# Side-chain swaps in a nanobody against a HAD family hydrolase

The target is a HAD family hydrolase from Bacillales.

Target sequence: MAINAIFFDLDDTLHDHLYPFSKAFKDSFPALSQQMDVESLYKKFRDFSDLLWKKYSNQELTLEELRIARIVMALEYFQKGITNEQASEFQAQYELNLDQLQLFADVPELINALKAMGKLVGIITNGPVQHQSNKIHSLDLTSYVSRDHIFISDEVGVAKPNKQIFHHVAKQVNMLPSEMLYIGDSWPNDVVAPMEAGWKAIWYNHRKRLPDTPHKPLEVINDLLSIIDIVDKEK

Starting nanobody, numbered sequentially along the chain: QLQLVESGGGLVQAGGSMRLSCAASGFTSTDVLGWHRQAPGKQRELVAKIYKEKTRYDDSVKGRFTISRDNTKNTVYLQMNSLKVEDTAVYYCAASVSTLYGADRYWGQGTQVTVSS

In silico complex, binder last:
Amino acid sequence: MAINAIFFDLDDTLHDHLYPFSKAFKDSFPALSQQMDVESLYKKFRDFSDLLWKKYSNQELTLEELRIARIVMALEYFQKGITNEQASEFQAQYELNLDQLQLFADVPELINALKAMGKLVGIITNGPVQHQSNKIHSLDLTSYVSRDHIFISDEVGVAKPNKQIFHHVAKQVNMLPSEMLYIGDSWPNDVVAPMEAGWKAIWYNHRKRLPDTPHKPLEVINDLLSIIDIVDKEK
Amino acid sequence: QLQLVESGGGLVQAGGSMRLSCAASGFTSTDVLGWHRQAPGKQRELVAKIYKEKTRYDDSVKGRFTISRDNTKNTVYLQMNSLKVEDTAVYYCAASVSTLYGADRYWGQGTQVTVSS
């Protein structure tokens, strides 16, 4: 069956969601960044941020105290110590990076190639309309993808992993599920859900995660440009 | 009330100087303030930003432009020296208010800077 439409997840599929953190970490702690898995550190950074948020919300610490403590605690989990002054420097770099979104380097070439092959290209992303719209504009994705082919879950009224968002999108672009390919990094949202809606899926597993179900996507990739050959081969 | 209002734009000859100001009502010292610009037919691009005492500049303006902020006036400035025709653009004041894992972006209305040869 020919693939006629390709839809992408946004976060961690078209742009590096980790980038603001990883850049700040590399710039602030170049020696540590060479020794440590930045994704594992980021997971702990988020875990401690969530933990400390409750205390902040109860007025038990300030926002600045939360911002310092979370990176200190995350590094301590991996048995690395930093001073509060070093944590403050990291936080300043992180704040300066937070609005600096960049597409993965291969994305413009990928989308242009798929469009040159006659394929409809779109985006399905979970989140609030304004927040996701700001990311899309900041990344200049409307230069590559028609706004009519960008679906934001809070605007649609249903979110991944509910398969109804995939049914909605296929209907909106007037295509059968068997013509549809979805590409994303989340196993439950971007592989399982679209496959259960009758779409084909490619798992973009650049984060080297493990699947938690026996579903078999069309391919598992860590290089976005390989999608061009996969799509060209499918009939 | 979160509001960004630019002033100070206009026409200047190449090699000249200009100072932009932005009143950043409702923003605090823990917010990132900055300047972006959009030349005709181009994407909006970062010029400079500031968080507390830390600054960051685009390579095209480094050494020529200086960002500063006055927290008592809640104002951010862009001093532009050695202006080039390529600096012609609409200049936007910008703020980033961090969320727990990201930031919400706010924009001013923009001010035109035109550098004539």

All structures and changes in binding described here are computed predictions, not experimental observations.

## Round 1: position 30

Swapping threonine 30 to leucine in the binder's CDR1 is predicted to boost binding. Thr30 only grazes the target's Glu64 and Arg67, whereas Leu30 rests against target Leu63 and hydrogen-bonds to Arg67 through its backbone. The loop probably sits more snugly on this helix. The swap is carried forward in the running best.

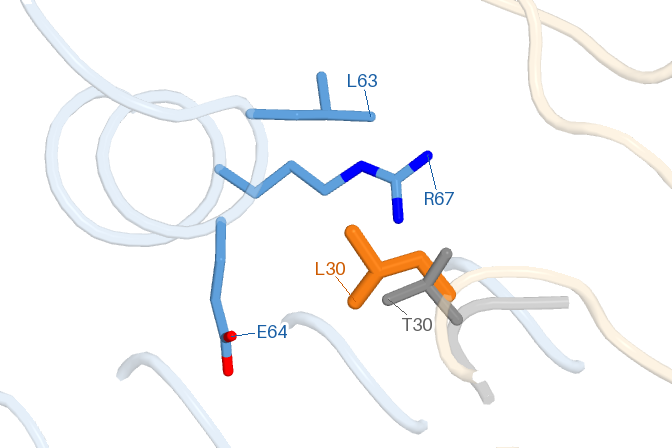
Threonine 30 to leucine, with the old side chain gray, the new one orange, and target Leu63, Glu64 and Arg67 blue. Here and below, any dashes link polar atoms that lie close in one sampled model; the text counts only contacts that most of the models share.

## Round 2: position 98

Changing serine 98 to glutamate in CDR3 gives a better predicted binder. Serine hydrogen-bonds to target Glu95. Glutamate forms salt bridges with the target's Arg67 and Arg70, hydrogen-bonds to Gln91, and lies against Glu95 and Leu98. Pairing with the arginines appears to outweigh the like charge of Glu95.

Nearby, binder Leu100 moves its backbone hydrogen bond from target Arg70 to Arg46, and binder Tyr101 gives up a bond to Arg46 while gaining contact with target Pro128 and His131. Glu98 joins the running best.

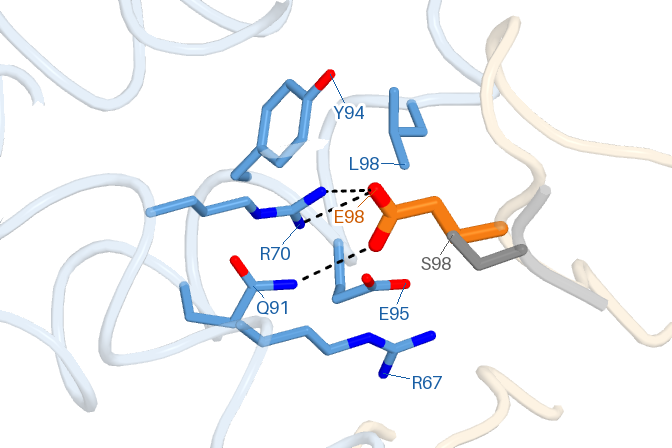
Serine 98 to glutamate, with target Arg67, Arg70, Gln91 and Glu95.

## Round 3: position 50

The swap of isoleucine 50 to phenylalanine in CDR2 is predicted to diminish binding sharply. Ile50 scarcely reaches target Leu96, and the variant cannot be placed reliably on the target, so contacts do not explain the loss. The bulky ring may disturb the nanobody's own packing. Ile50 stays.

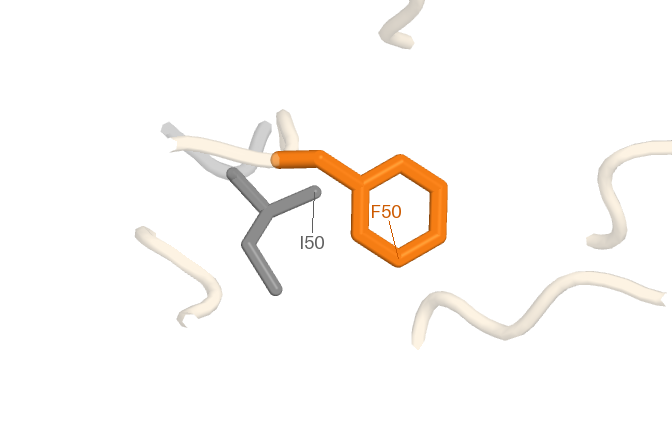
Isoleucine 50 to phenylalanine, with no target residue near enough to draw.

## Round 4: position 96

Changing serine 96 to methionine in CDR3 leaves predicted binding about the same. Methionine leans on target Asp99, which serine only brushes. However, binder Arg105 stops packing against Asp99, and binder Leu100 loses its backbone bond to target Arg46. These changes may cancel, and the swap is not kept.

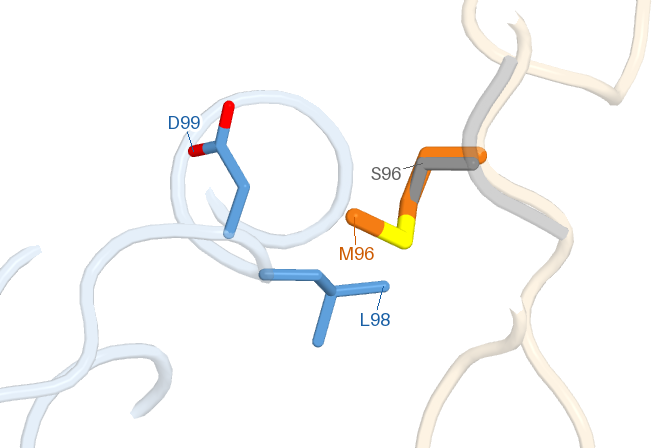
Serine 96 to methionine, beside target Leu98 and Asp99.

## Round 5: position 51

Swapping tyrosine 51 to phenylalanine in CDR2 yields a comparable predicted binder. The hydrogen bond to target Arg67 disappears with the hydroxyl, but the ring still covers the target's Ala92, Glu95 and Leu96. This suggests that the ring matters more than the bond. The running best keeps tyrosine.

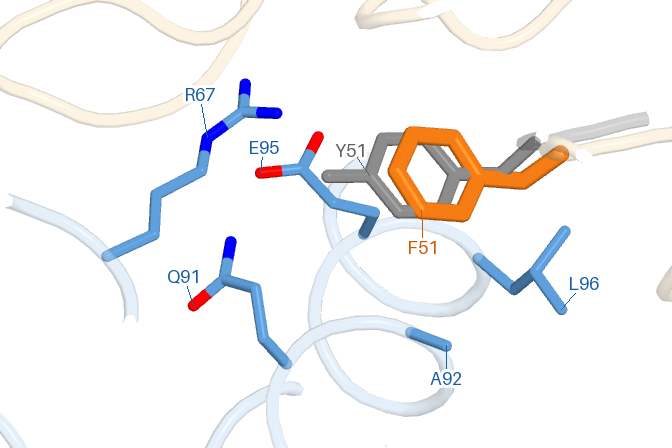
Tyrosine 51 to phenylalanine, with target Arg67, Ala92, Glu95 and Leu96.

## Round 6: position 51

Changing tyrosine 51 to leucine makes a poorer predicted binder. Leucine still meets the target's Ala92, Glu95 and Leu96 but lacks the Arg67 bond, and binder Glu98 no longer packs against Glu95. Since phenylalanine loses the same bond without penalty, the likelier cause is that a branched chain fits this surface less well than a flat ring. The swap is dropped.

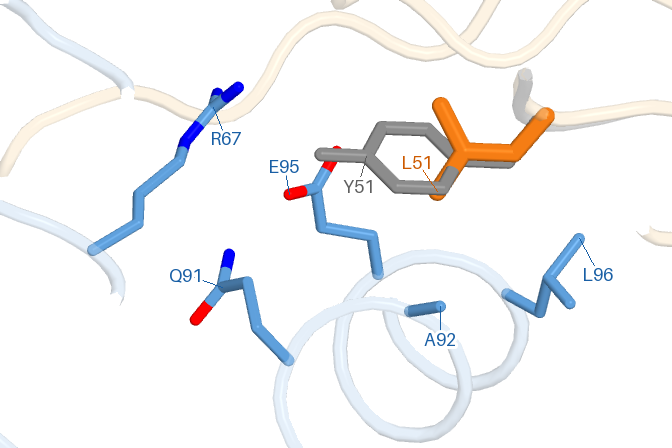
Tyrosine 51 to leucine, facing target Arg67, Ala92, Glu95 and Leu96.

## Round 7: position 98

The swap of glutamate 98 to aspartate is predicted to diminish binding. Aspartate retains the salt bridges to target Arg67 and Arg70 and stays near the like-charged Glu95, but loses the hydrogen bond to Gln91. Being one carbon shorter, it may hold its charge in a less favorable spot. Glu98 remains.

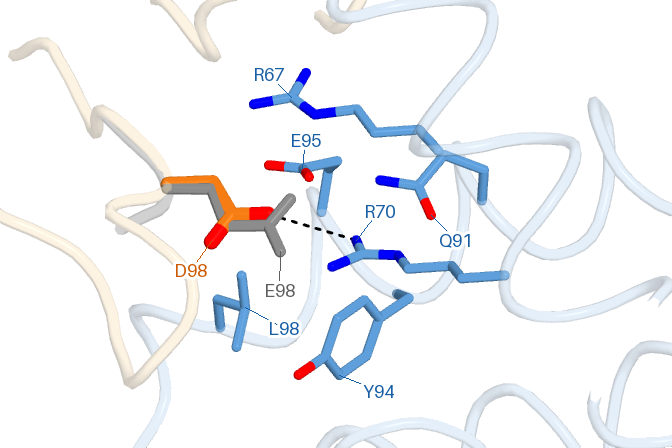
Glutamate 98 to aspartate, with target Arg67, Arg70, Gln91 and Glu95.

## Round 8: position 101

With tyrosine 101 changed to leucine in CDR3, predicted binding holds steady. Leucine reproduces the packing against target Pro128 and His131 and the backbone hydrogen bond to His131, so an aromatic ring seems unnecessary here. The running best is unchanged.

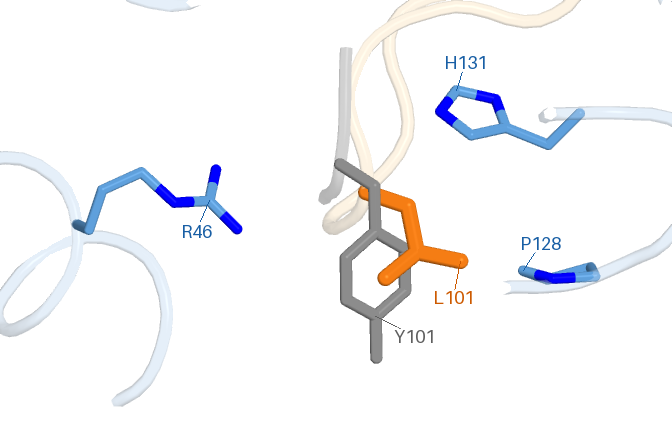
Tyrosine 101 to leucine, near target Arg46, Pro128 and His131.

## Round 9: position 51

Swapping tyrosine 51 to isoleucine produces a far poorer predicted binder. No dependable bound arrangement emerges, so there are no new contacts to compare. Isoleucine branches next to the backbone and may be even less able than leucine to replace the ring over target Ala92, Glu95 and Leu96. Tyr51 is retained.

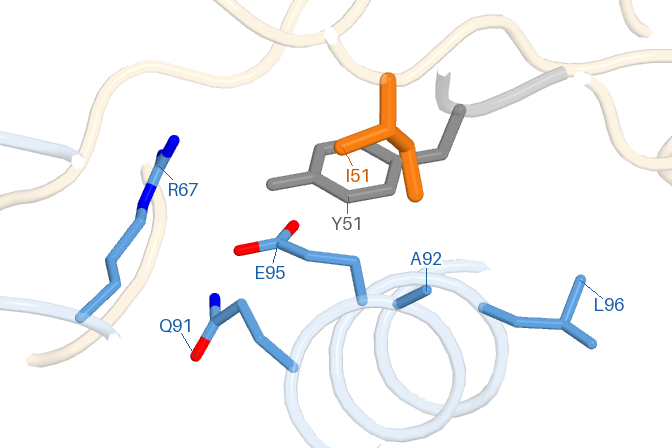
Tyrosine 51 to isoleucine, with target Arg67, Ala92, Glu95 and Leu96.

## Round 10: position 32

Changing valine 32 to threonine in CDR1 has little effect on predicted binding. Valine sits against target Glu95, while the similarly sized but more polar threonine only skims Glu95 and Leu96. That packing apparently contributes little. The swap is set aside.

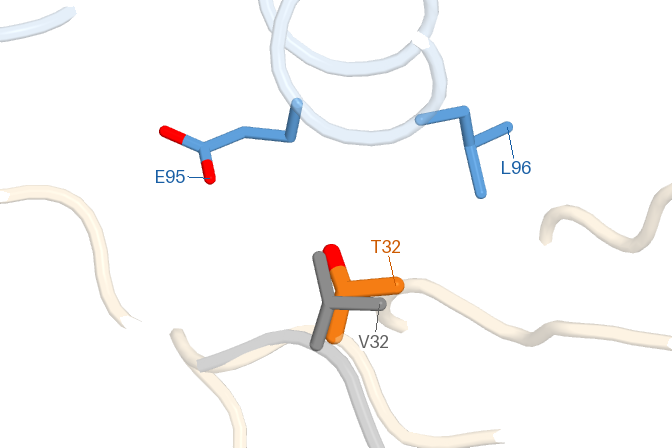
Valine 32 to threonine, beside target Glu95 and Leu96.

## Round 11: position 98

Swapping glutamate 98 to histidine is predicted to diminish binding greatly. Histidine hydrogen-bonds to target Glu95 and, through its backbone, to Arg67, but the salt bridges and the Gln91 bond are gone. Binder Tyr101 also loses its packing against target Pro128 and its bond to His131. New hydrogen bonds elsewhere seem unable to make up for the missing negative charge. The running best keeps Glu98.

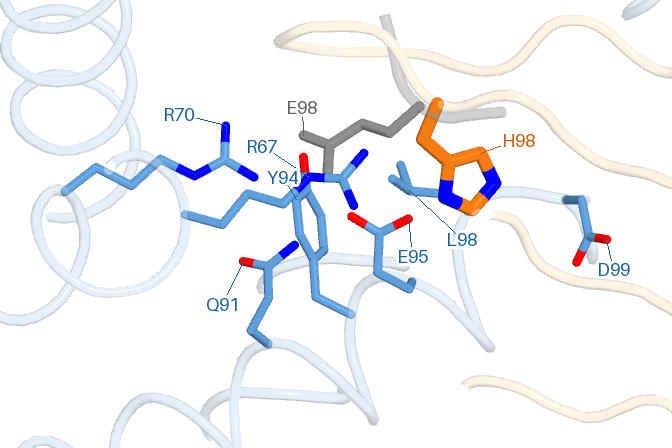
Glutamate 98 to histidine, with target Arg67, Arg70, Gln91 and Glu95.

## Round 12: position 98

Changing glutamate 98 to leucine gives a much poorer predicted binder. Of glutamate's contacts, only the packing against target Glu95 survives. In CDR1, Leu30 lets go of target Leu63 and Arg67, and Val32 of Glu95. A nonpolar side chain offers the target's arginines no charge partner, which plausibly loosens the surrounding interface as well. The swap is discarded.

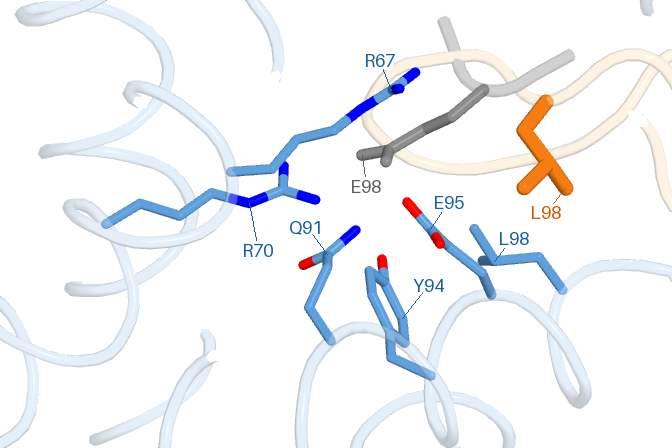
Glutamate 98 to leucine, among target Arg67, Arg70, Gln91 and Glu95.

## Round 13: position 101

The swap of tyrosine 101 to glutamine is predicted to leave binding much as it is. Glutamine still touches target His131 but gives up the backbone bond to it and the contact with Pro128, while binder Arg105 picks up target Asn134. The position appears to accept polar as well as nonpolar side chains. Tyr101 stays.

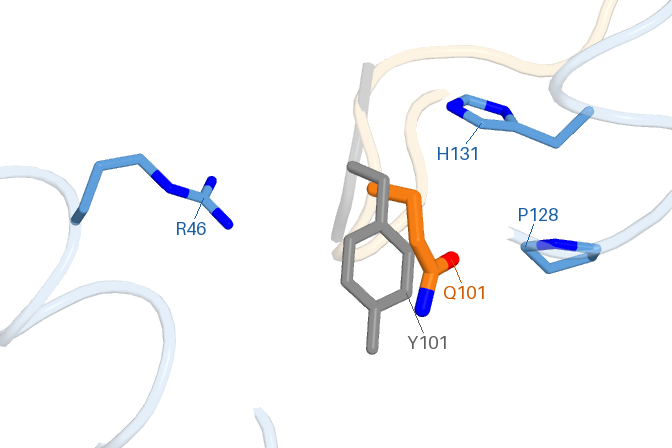
Tyrosine 101 to glutamine, near target Arg46, Pro128 and His131.

## Round 14: position 30

Changing leucine 30 to glycine makes neither a better nor a poorer predicted binder. The contact with target Leu63 is lost, as is the bond from binder Glu98 to target Gln91, but the backbone bond to Arg67 persists. The gain in round 1 may therefore owe more to that backbone bond, which threonine lacks, than to leucine's side chain. Leu30 is kept.

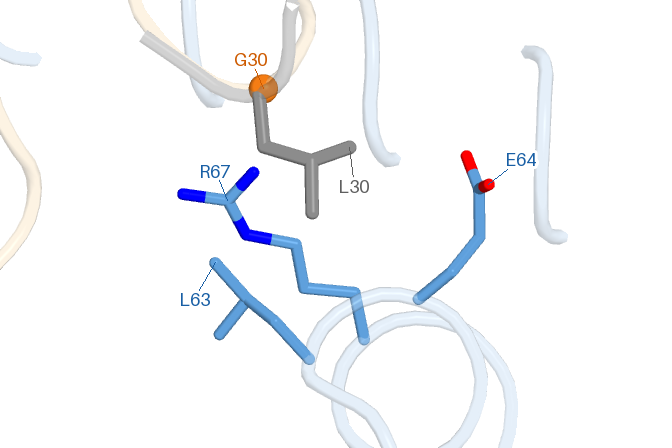
Leucine 30 to glycine, with target Leu63, Glu64 and Arg67.

## Round 15: position 49

Swapping lysine 49 to asparagine in CDR2 is predicted to boost binding. Both residues lie against target Leu96 and hydrogen-bond to its backbone, but asparagine replaces the salt bridge to target Asp99 with a hydrogen bond. Binder Val32 now also meets Leu96 and Asp99, and framework His36 bonds to Asp99, although binder Glu98 loses its bond to Gln91. The shorter side chain may let its neighbors close in on the helix. Asn49 enters the running best.

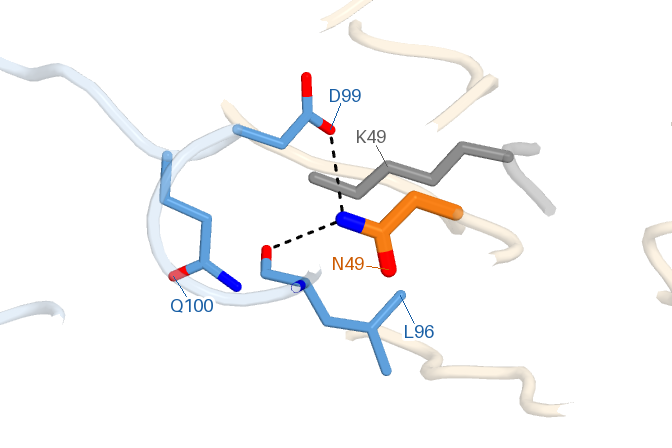
Lysine 49 to asparagine, with target Leu96, Asp99 and Gln100.

## The resulting design

The overall best combines threonine 30 to leucine, serine 98 to glutamate and lysine 49 to asparagine. It is a far better predicted binder than the starting nanobody, and its interface is modelled with confidence.

Final sequence: QLQLVESGGGLVQAGGSMRLSCAASGFTSLDVLGWHRQAPGKQRELVANIYKEKTRYDDSVKGRFTISRDNTKNTVYLQMNSLKVEDTAVYYCAASVETLYGADRYWGQGTQVTVSS

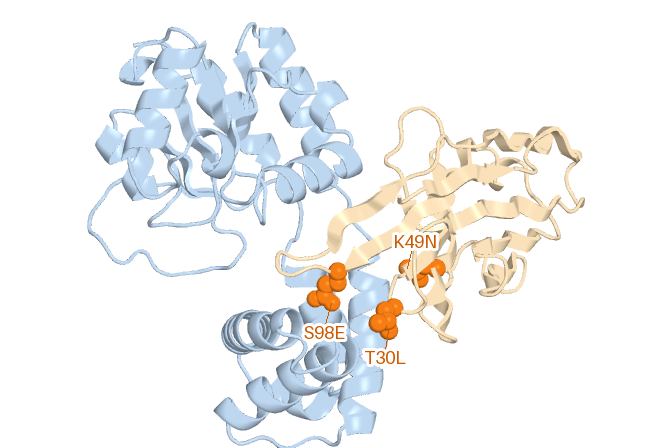
The final complex, with the target pale blue, the binder pale orange and the side chains that differ from the start as orange spheres.

## What this target wants from a binder

The predictions favor glutamate at binder position 98, facing the target's Arg67 and Arg70. Both charge and reach seem to count, since aspartate is poorer and histidine and leucine are far poorer. The bond to target Gln91 appears dispensable.

Along the target helix bearing Ala92 to Asp99, they favor an aromatic ring at binder position 51, either tyrosine or phenylalanine, and asparagine over lysine at 49, even at the cost of a salt bridge. At position 30, they favor a residue whose backbone bonds to target Arg67, as with leucine or glycine. Binder Lys52 and Lys54 pair with target Glu64 and Glu89, and binder Arg56 bonds to Gln93 and Asn97, but their importance is untested.

Binder positions 32, 96 and 101 tolerate the swaps tried without gaining from them. For predicted binding, the changes to avoid are shortening or neutralizing the acid at 98, replacing the ring at 51 with a branched aliphatic chain, and placing phenylalanine at 50.